# Reshaping a nanobody against an XisI family protein

The surface this nanobody covers on its target, an element excision factor XisI family protein, combines a helix bearing aromatic side chains, neighbouring strands, and loops rich in charged residues. Nothing here comes from measurement: every structure and every outcome is a computed prediction.

Target sequence: MESRYRYLNILETIIRDYYNWVNDANNDTDEYCLIIDRERGYFLLHSISWEGDRRYDRTMIFVRLKNDKIWIETDETKRGITPDLLQAGIPNTEIVLGFLPPSKRPLSDFALC

Starting nanobody sequence: EVQLVESGGGLVQPGGSLRLSCAASGRTKRLAAMAWFRQAPGQEREFVAGIESYNGYTLYADSVRGRFTNSRDNSKNTLYLQMNSLRAEDTAVYYCAAERIDGASSGWGPEDFDYWGQGTLVTVSS

Here is the predicted structure of the unmutated complex.
Amino acid sequence: MESRYRYLNILETIIRDYYNWVNDANNDTDEYCLIIDRERGYFLLHSISWEGDRRYDRTMIFVRLKNDKIWIETDETKRGITPDLLQAGIPNTEIVLGFLPPSKRPLSDFALC
Amino acid sequence: EVQLVESGGGLVQPGGSLRLSCAASGRTKRLAAMAWFRQAPGQEREFVAGIESYNGYTLYADSVRGRFTNSRDNSKNTLYLQMNSLRAEDTAVYYCAAERIDGASSGWGPEDFDYWGQGTLVTVSS
């Protein structure tokens, strides 16, 4: 289906653009790991950073294509990536806020599942 | 580490204008966002305006939308707040705040920001 291929391309572009931005601002002690599996539809941006001897290890963005919809599992960006998805032409009915418990998803303008 | 220093506060009549500045120094290239907050006596700190470094996304509190303009001069590492059509209820101490990329979150509350300035007082009095 051309929809799946188009969605994969949109997701890759969005996550790579954010990766390039954080990585361009990077210092020598922080590392940003971009993990893309197009066959399974997984797009993940992870960071490893240090504050003195303390290690920080966290997911910044995790988005996946699941059941022909885009699931946002983690999004720590200020604006969120949903405006970018909508601007790219993805309907709100095909985006799921996976980070919300199912009971709270009806309060959003996005799909339930 | 980042230090933030606000300036530009003062006394102004209702309907007047002021421009606040927040000078940032230190590791400023690692900031995911900067914002203005304000705190009136006996009130909690409230969000006023914010700007995201990634794409310049700007957000305003409803109470100031259309009257205040937030902007950032990256070459000088300075955040500006242009305040027009000032009202008595805008009287507060205004704080500059910044968030690290590595600790970034989606929220714009005080708990989401890592660095804070000392504040600058704005008084709007007739």

Residues are numbered sequentially along each chain, without an antibody numbering scheme. Each step makes a substitution in the baseline, the best design so far, which at first is the starting nanobody.

## Around the target's Lys78 loop

Once binder Glu52 in CDR2 is changed to Ser, the predicted interaction with the target stays about as it is in the baseline. Glutamate rests against target Lys78 and hydrogen bonds to its backbone, whereas the shorter serine only grazes that residue. Those contacts therefore seem to add little overall. The baseline keeps Glu52.

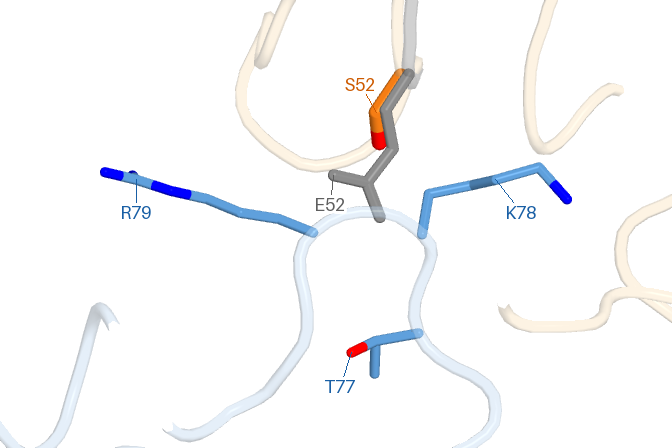
Glu52 to Ser, with the old side chain in gray, the new one in orange, and target Thr77, Lys78 and Arg79 in blue. These views use one predicted model apiece and draw its polar contacts as dashes; only those that persist from model to model count as bonds in the text.

The predicted effect of Ser105 to Asp, in the binder's CDR3, is a reduction in binding. Serine uses its backbone to hydrogen bond with target Lys78, and with aspartate the model finds no reliable bound arrangement. An acid near a lysine can look attractive, but the larger side chain may disturb the loop shape behind that bond. Ser105 stays.

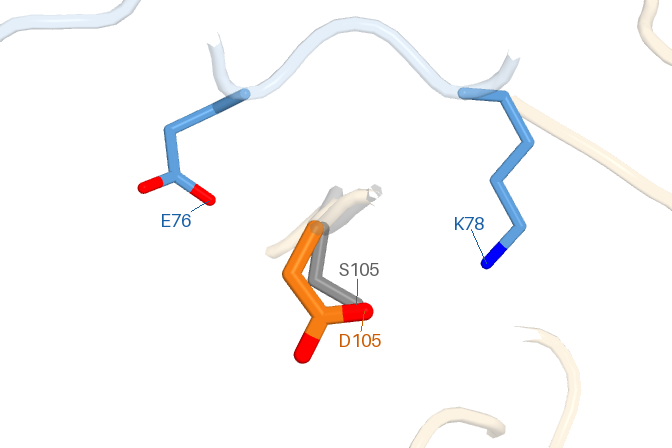
Ser105 to Asp, beside target Glu76 and Lys78.

For Ser105 to Val, the computed verdict is an impaired binder. The complex is again uncertain, so the backbone bond to target Lys78 cannot be traced. Since a charged and a branched hydrophobic replacement both do worse, the position probably suits serine's small size or its hydroxyl, and serine is retained.

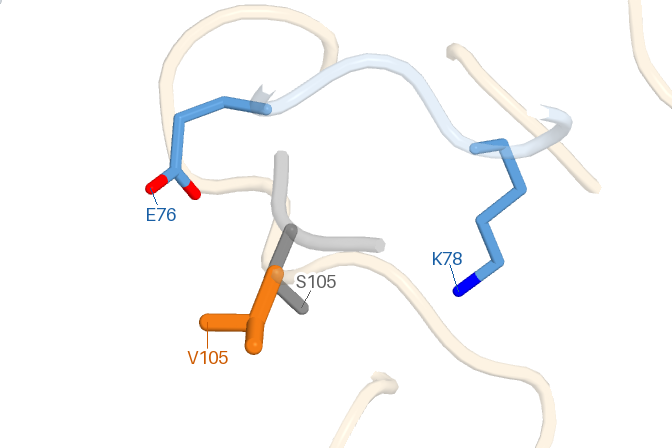
Ser105 to Val, with target Glu76 and Lys78.

In modelled binding, the Glu52 to Tyr variant is severely impaired. The glutamate's contacts with target Lys78 give way to a complex that cannot be placed with confidence. Serine is tolerated here, so the likely trouble is fitting a bulky ring beside the target loop. The substitution is dropped.

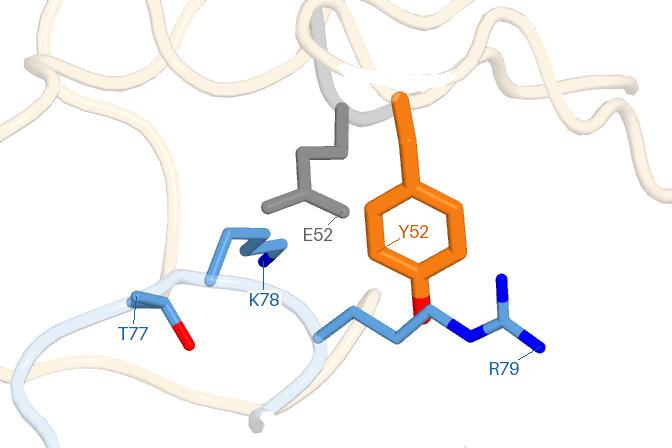
Glu52 to Tyr, near target Thr77, Lys78 and Arg79.

## Beside the target's Asn27 and Asp30

Once Asp102 in the binder's CDR3 becomes Glu, predicted binding is essentially preserved. Aspartate hydrogen bonds to target Tyr32 and lies against Ser49, close to the like charge of target Asp30. Glutamate trades the first two contacts for direct contact with Asp30, keeping both the charge conflict and the backbone bond to target Arg58. Binder Glu52 also loses its bond to the target's Lys78 backbone. The baseline stands.

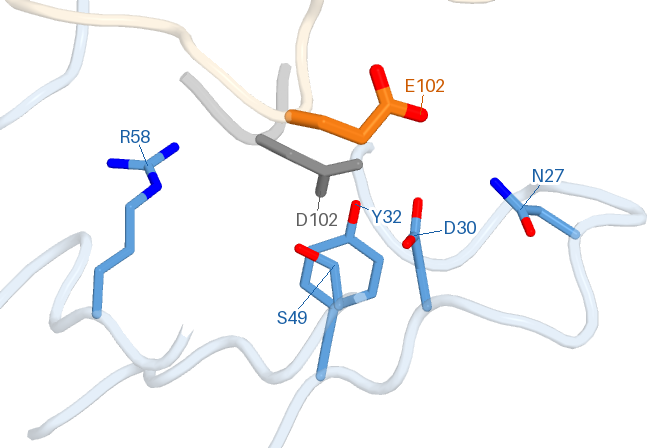
Asp102 to Glu, among target Asp30, Tyr32, Ser49 and Arg58.

The computed effect of Arg27 to His, in the binder's CDR1, is about neutral. Arginine only brushes target Asn27 and histidine makes no lasting contact, which suggests a peripheral position. The bond from binder Glu52 to the target's Lys78 backbone again disappears without evident cost. Arg27 remains.

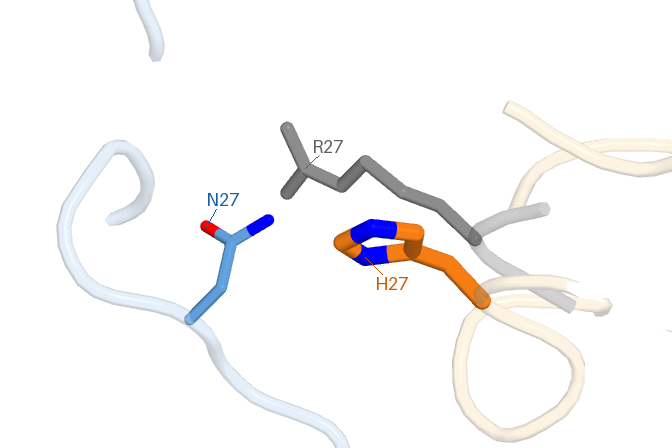
Arg27 to His, next to target Asn27.

## The aromatic helix and the flank of Lys78

For Tyr54 to Pro in the binder's CDR2, the predicted verdict is a much poorer binder. Tyrosine lies across Asp17, Tyr18 and Trp21 of the target helix, while the proline variant has no dependable binding geometry. Proline removes a broad aromatic surface and also constrains the backbone, and either change could be responsible. Tyr54 is kept.

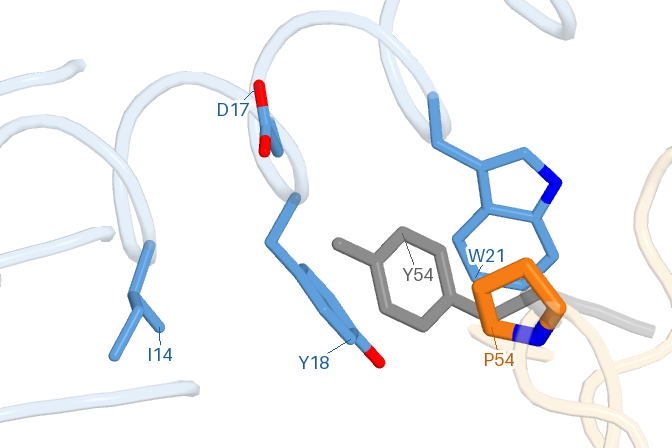
Tyr54 to Pro, with target Ile14, Asp17, Tyr18 and Trp21.

In predicted binding, the Trp108 to Asp variant is greatly impaired. This CDR3 tryptophan presses against target Lys78, and with aspartate no convincing complex emerges. Lysine has a long hydrocarbon stem as well as a charged tip, and a large ring can shelter it in a way that a small acid presumably cannot. Trp108 stays.

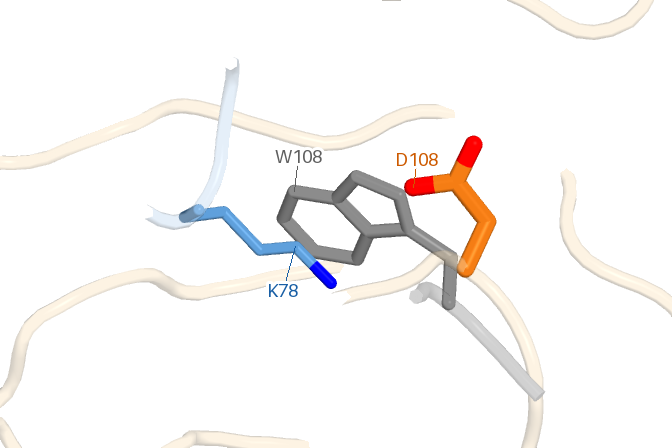
Trp108 to Asp, beside target Lys78.

Once Ser53 in the binder's CDR2 is changed to Leu, the predicted interaction is greatly strengthened. Both side chains touch target Trp21, but leucine offers the ring more nonpolar surface, which plausibly explains the gain. Packing around target Lys78 also shifts, with binder Tyr57 coming into contact and binder Ala33 withdrawing. Leu53 is carried forward in the new baseline.

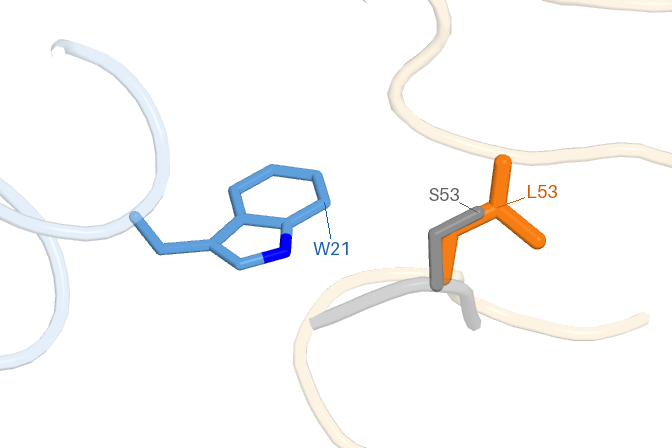
Ser53 to Leu, against target Trp21.

## Where CDR3 and CDR1 meet the target

The expected effect of binder Arg100 to Asn, judged against the Leu53 baseline, is roughly neutral. The CDR3 arginine forms a salt bridge with target Glu51, whereas asparagine holds no persistent contact. Nearby, binder Asp102 gains a hydrogen bond to target Tyr32 and leaves Ser49. Salt bridges often yield little when water competes for the charges, which may apply here. Arg100 is retained.

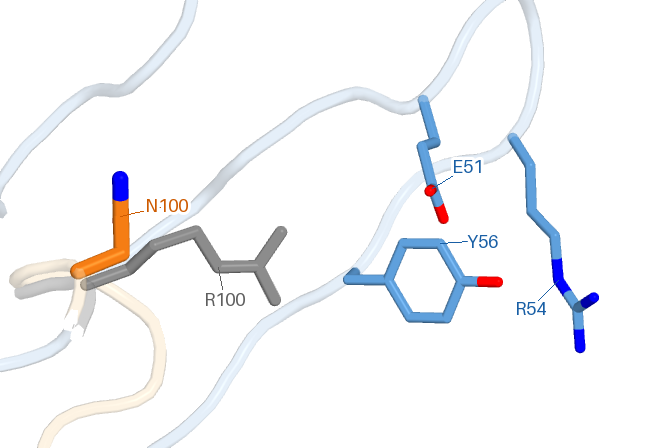
Arg100 to Asn, near target Glu51, Arg54 and Tyr56.

For Trp108 to Tyr, the modelled verdict is a far weaker binder. Tryptophan's packing against target Lys78 is replaced by an unresolved binding mode, even though tyrosine is aromatic too. Together with the aspartate result, this suggests that the size and shape of the indole matter, either for covering the lysine or for supporting CDR3. The baseline is unchanged.

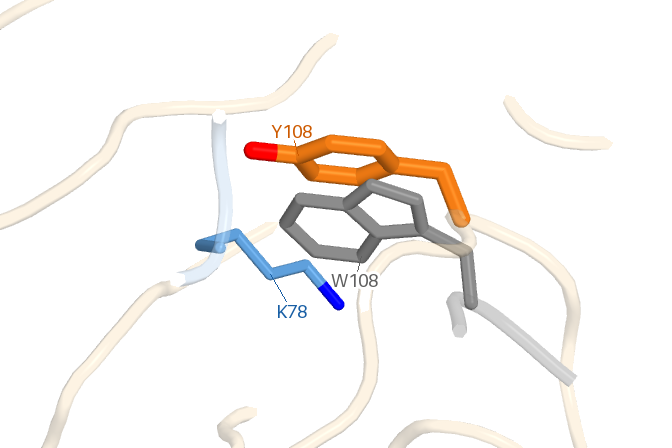
Trp108 to Tyr, with target Lys78.

As for predicted binding, the Lys29 to Arg variant is about unchanged. The binder's CDR1 lysine rests on target Ala25, while arginine only skims target Asp24, Asn26 and Asn27. Binder Arg27 also loses a hydrogen bond that it makes to Asn27 in this baseline. This edge seems tolerant of such rearrangement, and Lys29 stays.

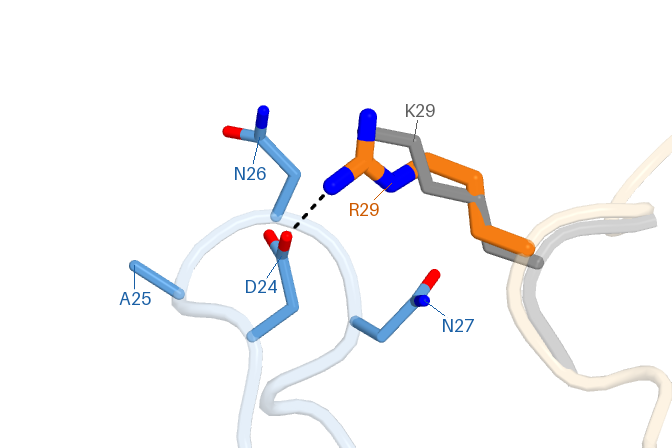
Lys29 to Arg, alongside target Asp24, Ala25, Asn26 and Asn27.

Once Gly107 in the binder's CDR3 becomes Arg, the computed interaction is strengthened. Either residue hydrogen bonds through its backbone to target Lys78, and the only other change is the loss of the bond between binder Arg27 and target Asn27. The contacts do not explain the gain. Arg107 joins Leu53 in the baseline.

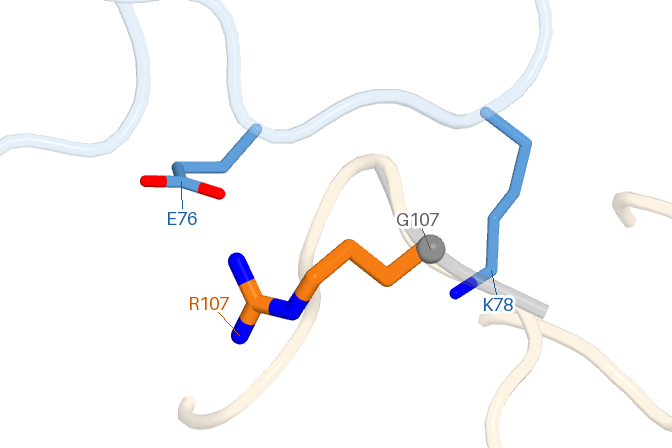
Gly107 to Arg, near target Glu76 and Lys78.

## The binder's acidic side chains

The predicted effect of binder Glu52 to Asp is close to neutral. In this baseline, glutamate hydrogen bonds to the backbones of target Lys78 and Arg79. Aspartate keeps only the Arg79 bond, though it still touches Lys78. Binder Ala33 and Glu99 gain packing against that lysine as Tyr57 loses it, and binder Leu53 slips off target Trp21. The changes may offset one another, but they caution against reading too much into any single contact. Glu52 remains.

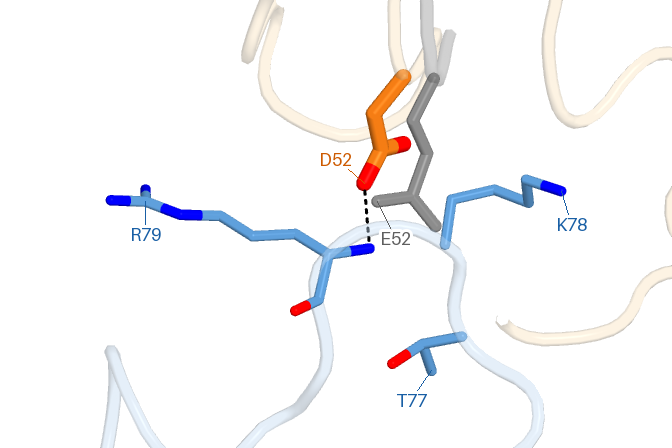
Glu52 to Asp, with target Thr77, Lys78 and Arg79.

For Glu99 to Asp in CDR3, the computed verdict is a severely impaired binder. Both acids form a salt bridge with target Lys78, and aspartate also packs against it. However, binder Ile101 loses its backbone bond to target Arg58, and binder Ala33 replaces Tyr57 against the lysine. A reasonable inference is that the shorter acid reaches its partner only by pulling the surrounding interface out of position. Glu99 is kept.

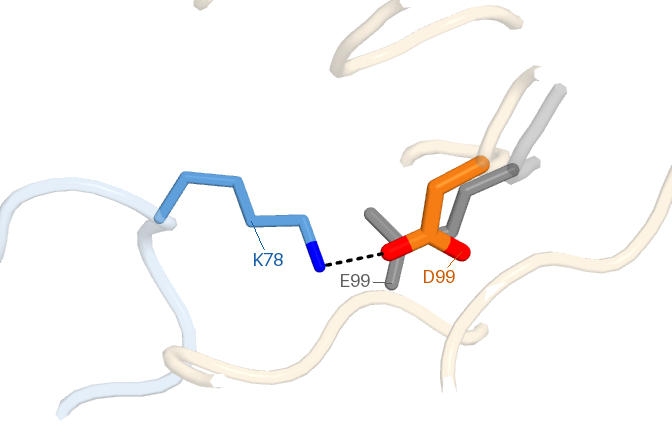
Glu99 to Asp, facing target Lys78.

In terms of predicted binding, the Asp102 to Gly variant is improved. In the baseline, this binder aspartate hydrogen bonds to target Ser49 and touches both that residue and the negatively charged Asp30. Glycine keeps only the backbone bond to target Arg58, and binder Ile101 loses its own bond there, so that loss alone is unlikely to explain the previous step. Relief of charge repulsion probably outweighs the missing contacts, which fits the lack of gain with glutamate. Gly102 is adopted.

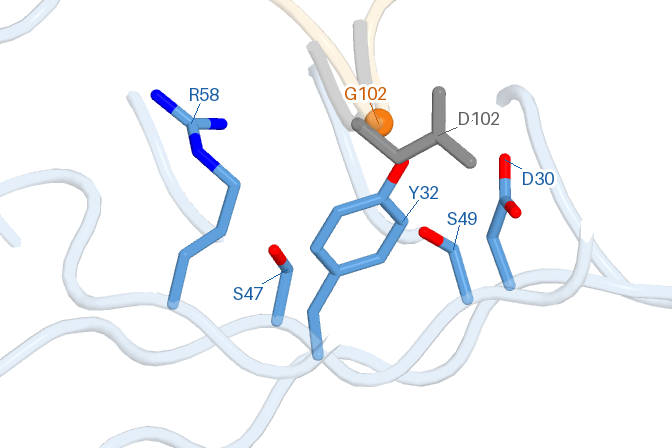
Asp102 to Gly, among target Asp30, Tyr32, Ser47, Ser49 and Arg58.

## The interface as a whole

The best design combines Ser53 to Leu, Gly107 to Arg and Asp102 to Gly. It is predicted to bind far better than the starting nanobody, and its interface is modelled with confidence.

Final nanobody sequence: EVQLVESGGGLVQPGGSLRLSCAASGRTKRLAAMAWFRQAPGQEREFVAGIELYNGYTLYADSVRGRFTNSRDNSKNTLYLQMNSLRAEDTAVYYCAAERIGGASSRWGPEDFDYWGQGTLVTVSS

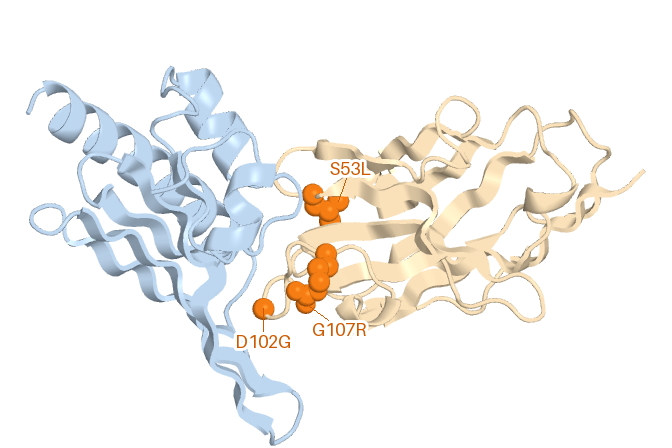
The whole final complex, with the target in pale blue, the binder in pale orange, and the side chains that differ from the start as orange spheres.

On the target helix around Trp21, the predictions favor nonpolar cover, supplied by leucine at binder position 53 and tyrosine at 54. Binder Ile101 adds packing against target Trp21, Val22 and Tyr32, although no step tests it.

Around target Lys78, they favor a close fit from the binder: an acid with glutamate's reach at 99, tryptophan's full ring at 108, and a small serine at 105. Arginine is preferred to glycine at 107, for reasons that remain unclear. Near target Asp30, they favor glycine at binder position 102, which keeps the backbone bond to target Arg58 without presenting a negative charge.

Binder positions 27, 29 and 100 tolerate the replacements tried, and 52 accepts serine or either acid. The predictions argue against a bulky ring at 52, proline at 54, an acid at 102, and aspartate or valine at 105. They also warn against shortening Glu99 or shrinking Trp108, even when the replacement looks chemically conservative.